The starting design, an antibody Fv, sat against a Knr4/Smi1-like domain-containing protein with all six CDR loops in contact. The structures and outcomes described here were computed, and none was measured in a binding experiment.

Target: MKTLGLLTEKEWPHGFRYPRQFNRIVELRLIELEPWYFLKGQPLREAMAGLTERYPARQLVPFARRQDNDDVACWDVGKGDEVFVIHDFASPGWEQRAQFASFYDWLRRAVEDFIEFDS

Starting design: VH: EVQLVESGGGLVQPGRSLRLSCTASGFKLKHHEMSWVRQAPGKGLEWVAEILTKSYDSHTEYAESVKGRFTISRDDSKSIVYLQMNSLRTEDTALYYCTRPPTSHGGRYGPPEFNDPVWGKGTTVTVSS VL: DIQMTQSPSSVSASVGDRVTITCRASQSSSIYVNWYQQKPGKAPKLLIYANSILQSGVPSRFSGSGSGTDFTLTISSLQPEDFASYFCQQGYSHHYTFGGGTKVEME

Structure prediction before any mutation:
């Protein structure tokens, strides 16, 4: 976690914390799930700043993006552990492509995508 | 090389149907959302339909002008995208392009490579009595 | 859908001229605009994406700017191969609406 360049507690939006499920996956280094790439370091911060600018009515915290389009997996602060897939650069109100009840529910789909990518 | 080739256009009477095909090569179609864009003679471009990947259950969207009459579909195993056009009208007369649309992030948010947009050469549909 | 109103509809210009084309979106948003060049009988070619980012292989005389509702494509010094039609397109919002086009032609 410390070596991956995730958001530090000083950087967390008010009311945000990383879900326990996410922390476990990061600790286990299960973070290369082609076509999904986990965001870290400066790319993470740039992605978060961009989402804040484009979708100011939400408080999005991104954690992964697709390599093949503009989709980004995010939490929305105040909406619990739900994961939202955001089609970045879409007009506000048209950005949400999917919603998952938890990080693990998103992860199930991401693993299916990973398996299918090779075939 | 990355290529899209459209086929199935022709001259048809109003009220009839046509099915357009778009054959993709040089990339794995199943990983990409796809669109149809048309251009009437001497006019600008008009988006017609899109279809997402299996990750989103191949969700479809349509321009209001064609909704209920046109159906976009995909066969990823054959690398083909289809446009079924029913109840054709004279205003549907156009050159129909199959496209793999651009991404707008350009790789700025991380390492994944930017995929250039891909356009076919188009197939002409003429709806005339 | 967001309408993209493009102006002018045509411009007559000479090699070396600076050409400016504008697009206006029907509603204010943080959307991004792509710009395409199209020559007769050819598919559109992407020039600029995300308002201002130059597509690989596109000459630096092309530039894009704008935000909110107003967007601009500029050709700083027109070349013979730049006589073509140009279209703006809103990105992934409201079903990919396009501007009506601007034909750049030799006077």
């Amino acid at each position: 976690m410390k070596t991956l360049g995730l958001l530090t507690e000083k950087e967390w939006p008010h009311g945000f914390r990383y879900p326990r499920q996410f922390n476990r996956i990061v600790e286990l280094r299960l973070i290369e799930l082609e076509p999904w790439y986990f965001l870290k370091g400066q790319p993470l911060r740039e992605a978060m700043a961009g989402l804040t600018e484009r979708y100011p009515a939400r408080q999005l915290v991104p954690f992964a993006r697709r390599q093949d389009n503009d989709d980004v997996a995010c939490w929305d602060v105040g909406k619990g552990d739900e994961v939202f897939v955001i089609h970045d650069f879409a007009s506000p109100g048209w950005e949400q492509r999917a919603q998952f009840a938890s990080f693990y529910d998103w992860l199930r789909r991401a693993v299916e995508d990973f398996i299918e990518f090779d075939s | 090389e990355v290529q899209l080739v459209e086929s199935g256009g022709g001259l048809v009477q109003p009220g009839r149907s046509l099915r357009l095909s778009c054959t993709a090569s040089g990339f794995k179609l199943k990983h990409h959302e796809m669109s149809w864009v048309r251009q009437a003679p001497g006019k600008g471009l008009e988006w017609v339909a899109e279809i997402l990947t299996k990750s989103y259950d191949s969700h479809t969207e349509y321009a209001e002008s064609v909704k209920g009459r046109f159906t976009i579909s995909r066969d990823d195993s054959k690398s083909i995208v289809y446009l079924q056009m029913n109840s054709l009208r004279t205003e549907d007369t156009a050159l129909y392009y199959c496209t793999r649309p651009p991404t707008s992030h350009g790789g700025r948010y991380g390492p994944p490579e930017f995929n250039d947009p891909v356009w076919g050469k188009g197939t002409t549909v003429t709806v005339s009595s | 859908d967001i309408q993209m109103t493009q102006s002018p509809s045509s411009v007559s210009a000479s090699v070396g001229d600076r050409v400016t084309i504008t697009c206006r979106a029907s509603q204010s948003s943080s959307i991004y605009v792509n710009w395409y060049q199209q020559k007769p009988g050819k598919a559109p070619k992407l020039l600029i994406y995300a308002n201002s980012i130059l597509q690989s292989g596109v000459p630096s005389r092309f530039s894009g700017s704008g935000s909110g509702t107003d967007f601009t494509l500029t050709i700083s010094s027109l070349q013979p191969e730049d006589f073509a039609s140009y279209f703006c397109q809103q990105g992934y919002s409201h079903h990919y609406t396009f501007g009506g086009g601007t034909k750049v032609e030799m006077e």

Binder residues carry H: or L: for the heavy or light chain, each numbered sequentially; target residues have no prefix. CDR-H3 lay across Arg65, Asn69, Asp70 and Phe89. CDR-H2 reached from the strand bearing Arg97 to the helical Arg109 and Asp113, while CDR-H1 met Arg97, Glu116 and Phe117. The light chain covered Arg54, Phe89, Ala90 and Trp94.

## Round 1: H:110 and H:112

H:Gly110→Pro/H:Pro112→Ala performed on a par with the start in silico and was not kept. Position 110 went from grazing Arg65 to grazing Gln67, and position 112 made no lasting contact with either side chain, so little seemed at stake.

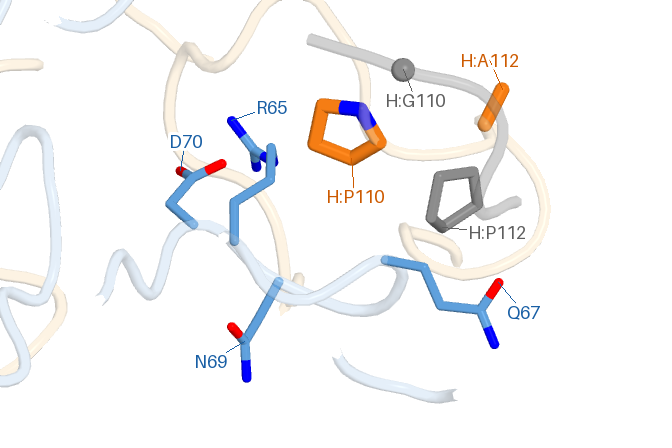
H:Gly110→Pro/H:Pro112→Ala near Arg65 and Gln67, with the old binder laid onto the new pose, old side chains gray, new ones orange and target residues blue. Each close-up shows one of several predicted models, with close polar atoms joined by dashes; a bond that most other predictions lack is treated as absent in the text.

## Round 2: H:112

H:Pro112→Glu underperformed the start in silico. The proline had no stable contact to lose, and the variant could not be placed reliably, so contacts offered no explanation. Since alanine had been tolerated in round 1, glutamate's charge or size was a likelier cause than the missing proline.

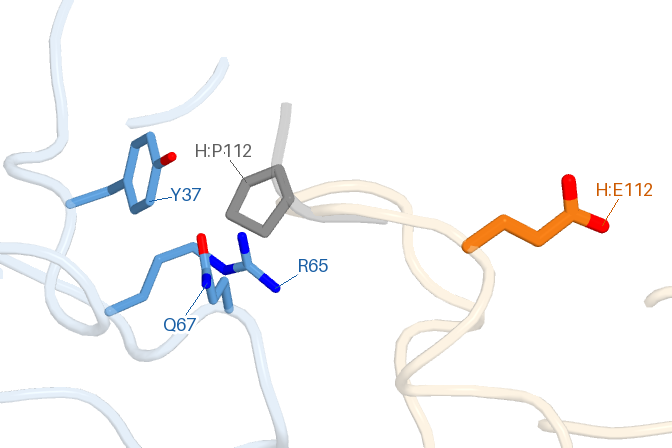
H:Pro112→Glu laid onto the earlier pose, near Tyr37, Arg65 and Gln67.

## Round 3: L:93

With L:Ser93→Val, the design underperformed in silico. Serine had brushed Ala90 and Ser91; with valine, the binding mode was uncertain. A branched, nonpolar side chain may have fitted this part of CDR-L3 poorly.

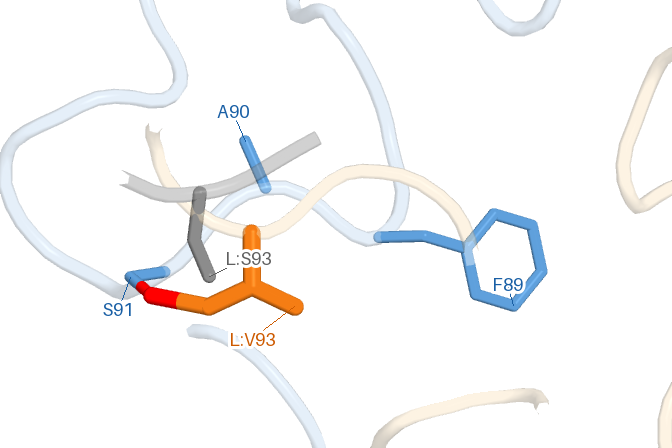
L:Ser93→Val beside Phe89, Ala90 and Ser91.

## Round 4: H:55

H:Ser55→Arg fell below the start in silico. The serine side chain had hydrogen-bonded to Arg66 and Asp113, and its backbone to Arg109. No dependable pose emerged for the variant, plausibly because a long cation was ill suited to a site next to the target's own arginines.

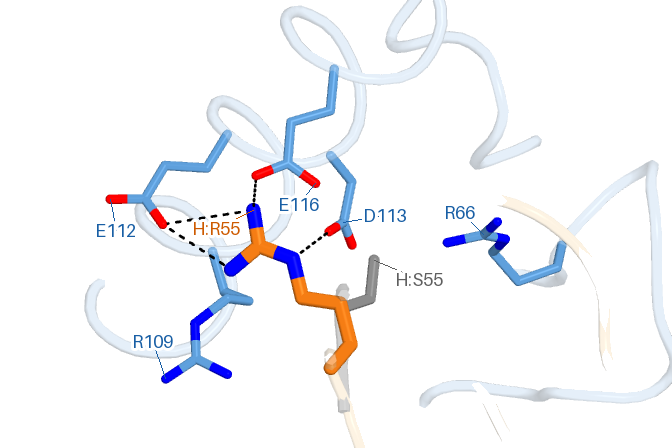
H:Ser55→Arg among Arg66, Arg109 and Asp113.

## Round 5: H:33 and H:56

H:Glu33→Tyr/H:Tyr56→Asp came out about level in silico, leaving the start as the running best. Position 33 exchanged its salt bridge to Arg97 for contacts with Asn69 and Asp70. H:Asp56 took over that bridge, but sat near the like-charged Asp71, to which the tyrosine had hydrogen-bonded while lying against Val85, Arg97 and Ala98. The pose shifted, H:Ser55 let go of Arg109 and Asp113, and H:Arg108 paired with Glu46. Gains and losses apparently cancelled.

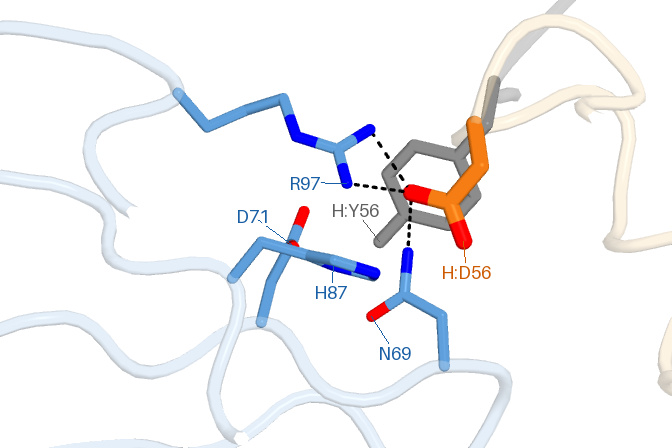
H:Tyr56→Asp near Asn69, Asp71 and Arg97, with the old binder laid onto the new pose.

## Round 6: H:103 and H:104

The pair H:Thr103→Val/H:Ser104→Lys underperformed in silico. Threonine had rested on Asn69, and serine had touched Phe89 and held Asp70 through both backbone and hydroxyl. The variant's placement was unresolved. Lost hydroxyls or a crowded lysine might have been responsible, but neither mutation was tested alone.

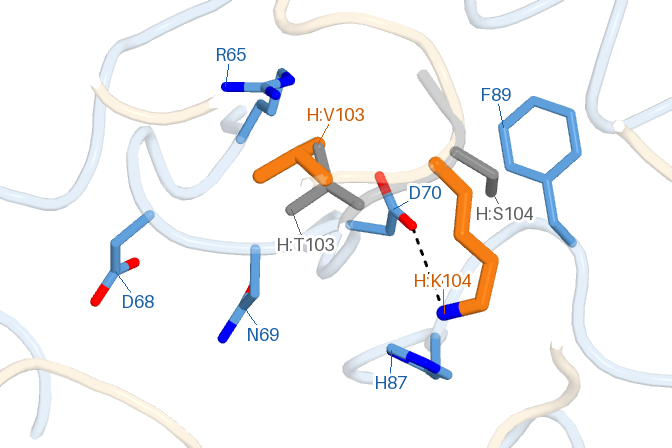
H:Thr103→Val/H:Ser104→Lys near Asn69, Asp70 and Phe89.

## Round 7: H:104 and L:94

H:Ser104→Tyr/L:His94→Phe outperformed the start in silico and became the running best. H:Tyr104 lacked serine's side-chain bond to Asp70 but kept the backbone bond and the Phe89 contact, while L:Phe94 replaced histidine against Trp94. The pose shifted: L:Tyr92 left Ala90, H:Lys28 bonded to the Ser119 backbone, and salt bridges joined H:Glu50 to Arg97 and H:Arg108 to target Glu32. Better aromatic packing may have helped, though the two mutations' contributions could not be separated.

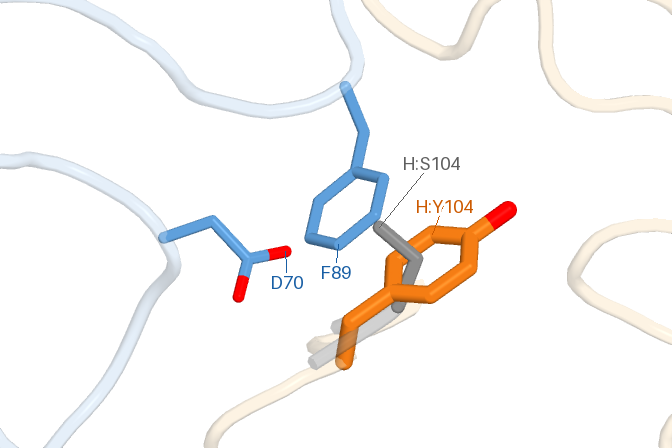
H:Ser104→Tyr beside Asp70 and Phe89.

## Round 8: H:104 and H:108

H:Tyr104→Ile/H:Arg108→His roughly matched the running best in silico and was set aside. Isoleucine preserved the backbone bond to Asp70 and the packing against Phe89, suggesting that a ring was not essential. Histidine lost arginine's contacts with target Glu32 and Tyr37. Elsewhere, H:Phe114 reached Asp68 and L:Tyr32 lost its hydrogen bond to Arg54.

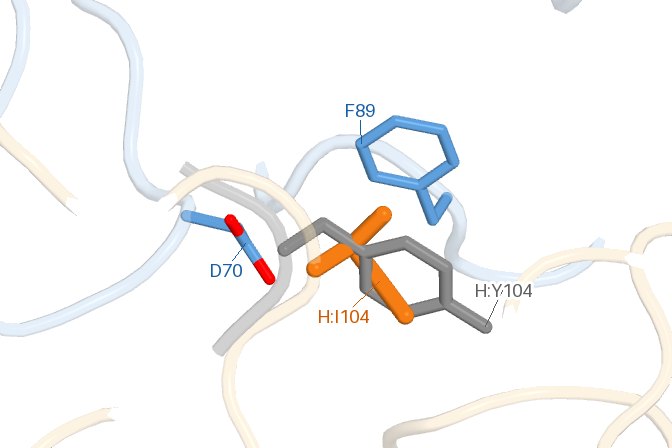
H:Tyr104→Ile beside Asp70 and Phe89.

## Round 9: H:50 and H:55

The H:Glu50→Asp/H:Ser55→Asp variant underperformed the running best in silico. The shorter acid at position 50 no longer reached Arg97. H:Asp55 gained a salt bridge to Arg66, but put negative charge beside Asp113, formerly serine's hydrogen-bond partner. Either change could have been costly, as could the contacts lost by H:Lys28 and H:Arg108.

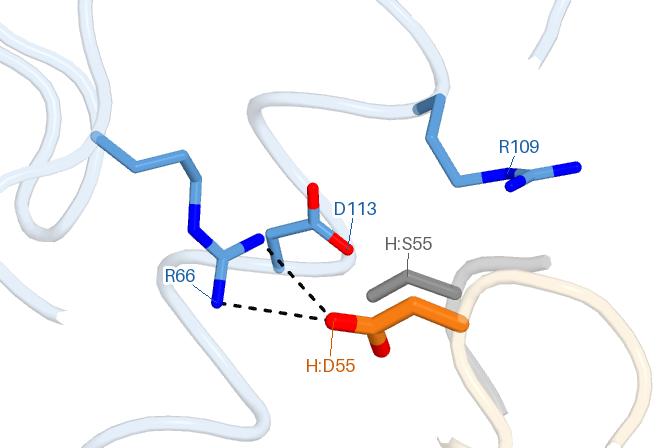
H:Ser55→Asp among Arg66, Arg109 and Asp113.

## Round 10: H:104 and L:32

H:Tyr104→Leu/L:Tyr32→Glu gave a design that underperformed in silico. Leucine retained the Asp70 and Phe89 contacts. L:Glu32 still touched Phe89, but lost tyrosine's hydrogen bond and packing with Arg54 and formed no salt bridge in return. H:Arg108 also left its partners and approached the like-charged Arg54. The light-chain mutation seemed the likelier cause, though it was not isolated.

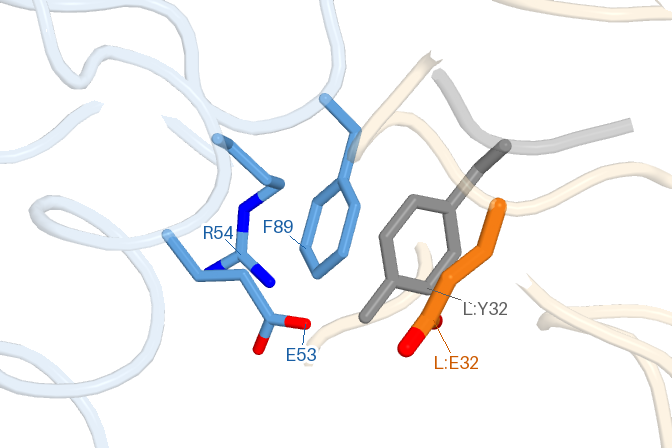
L:Tyr32→Glu near Glu53, Arg54 and Phe89.

## Round 11: H:108

H:Arg108→Tyr made little difference in silico and was not carried forward. Tyrosine settled against Ala47, giving up the salt bridge to target Glu32 and the contact with Tyr37. As in round 8, that bridge appeared dispensable.

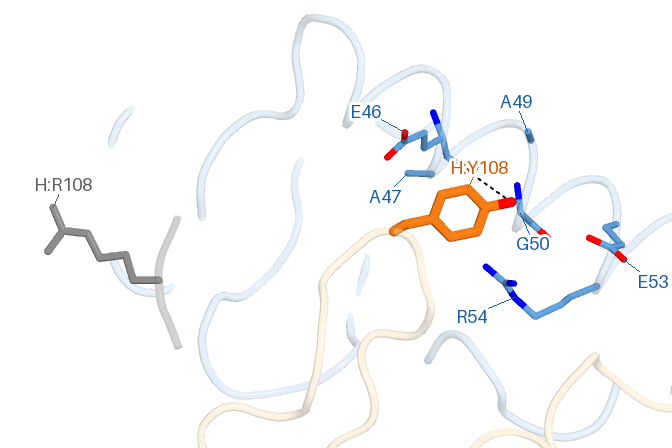
H:Arg108→Tyr near Glu46, Ala47 and Arg54, with the old binder laid onto the new pose.

## Round 12: L:30

L:Ser30→Thr was about even with the running best in silico, so serine stayed. Serine had bonded to the Glu53 backbone and lain against Glu53 and Arg54; threonine only skimmed these residues and Pro92. The H:Arg108 salt bridge also lapsed. These contacts presumably contributed little.

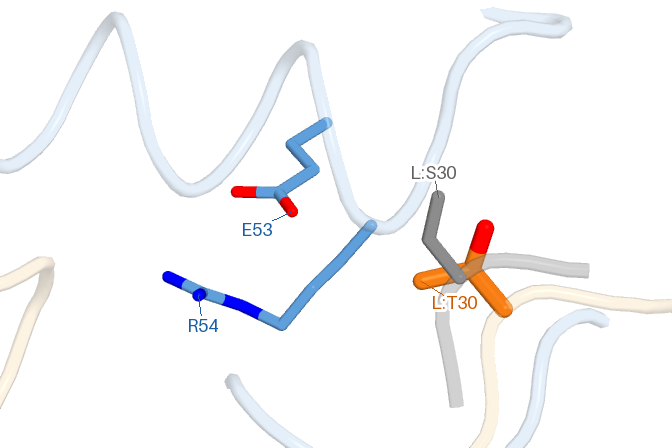
L:Ser30→Thr beside Glu53 and Arg54.

## Round 13: H:106

H:Gly106→Ala outperformed the running best in silico and replaced it. Both residues merely grazed Gln67, so direct contact did not explain the gain. Elsewhere, H:Glu33 bonded to His87, H:Arg108 bonded to Gln67 and H:Glu61 met Trp94, while L:Ser93 left His87. Alanine restricts the backbone more than glycine and may have steadied CDR-H3.

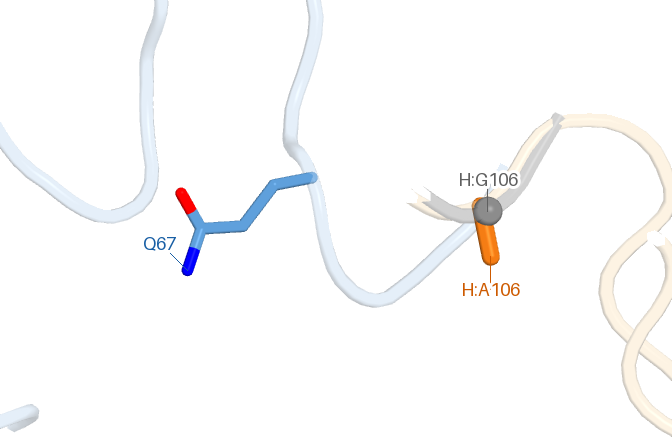
H:Gly106→Ala beside Gln67.

## Round 14: L:92

With L:Tyr92→His, the design outperformed the running best in silico, and the mutation was kept. Histidine preserved tyrosine's hydrogen bonds to Asp70 and His87, lost the one to the Asp88 backbone, and extended its packing beyond His87 and Phe89 to Asp70 and Ala90. H:Tyr104 also closed against Asp70. The smaller polar ring probably fitted more snugly.

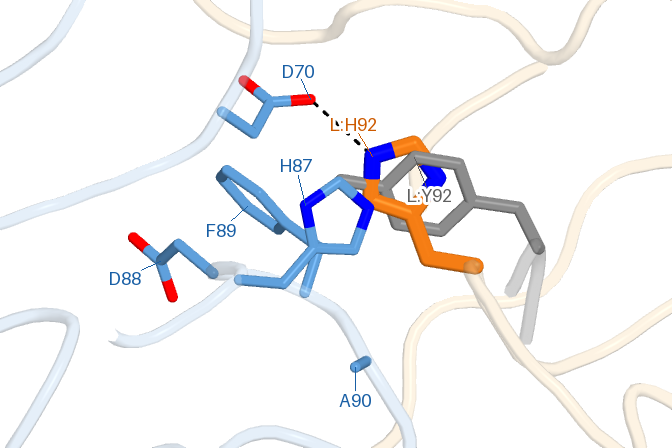
L:Tyr92→His among Asp70, His87, Asp88, Phe89 and Ala90.

## The resulting design

The overall best carried H:Ser104→Tyr/H:Gly106→Ala/L:Tyr92→His/L:His94→Phe and far outperformed the start in silico, with a confidently predicted interface.

Final design: VH: EVQLVESGGGLVQPGRSLRLSCTASGFKLKHHEMSWVRQAPGKGLEWVAEILTKSYDSHTEYAESVKGRFTISRDDSKSIVYLQMNSLRTEDTALYYCTRPPTYHAGRYGPPEFNDPVWGKGTTVTVSS VL: DIQMTQSPSSVSASVGDRVTITCRASQSSSIYVNWYQQKPGKAPKLLIYANSILQSGVPSRFSGSGSGTDFTLTISSLQPEDFASYFCQQGHSFHYTFGGGTKVEME

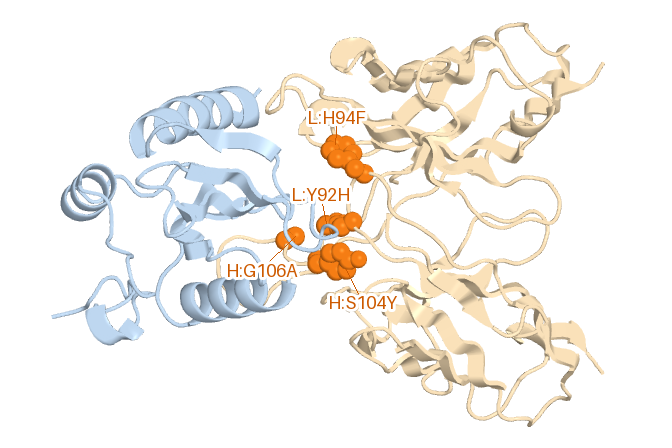
The final complex, with the target pale blue, the binder pale orange and side chains that differ from the start as orange spheres.

The predictions favored a binder that enclosed Asp70, His87 and Phe89, using a compact polar ring at L:92 and tyrosine, or perhaps isoleucine, at H:104, whose backbone held Asp70. Nearby, they preferred alanine to glycine at H:106. In the best model, aromatic residues met Trp94 (L:94), Arg54 (L:32) and the strand surface around Val85 (H:56), glutamates at H:33 and H:50 paired with Arg97, and a small, neutral serine at H:55 bonded to Asp113.

The predictions disfavored arginine at H:55, glutamate at H:112 and valine at L:93. Less certainly, because they came in pairs, they also disfavored aspartate at H:50 or H:55, glutamate at L:32, and valine at H:103 with lysine at H:104. Although this surface was rich in charged residues, no variant that introduced a new charge improved on the running best.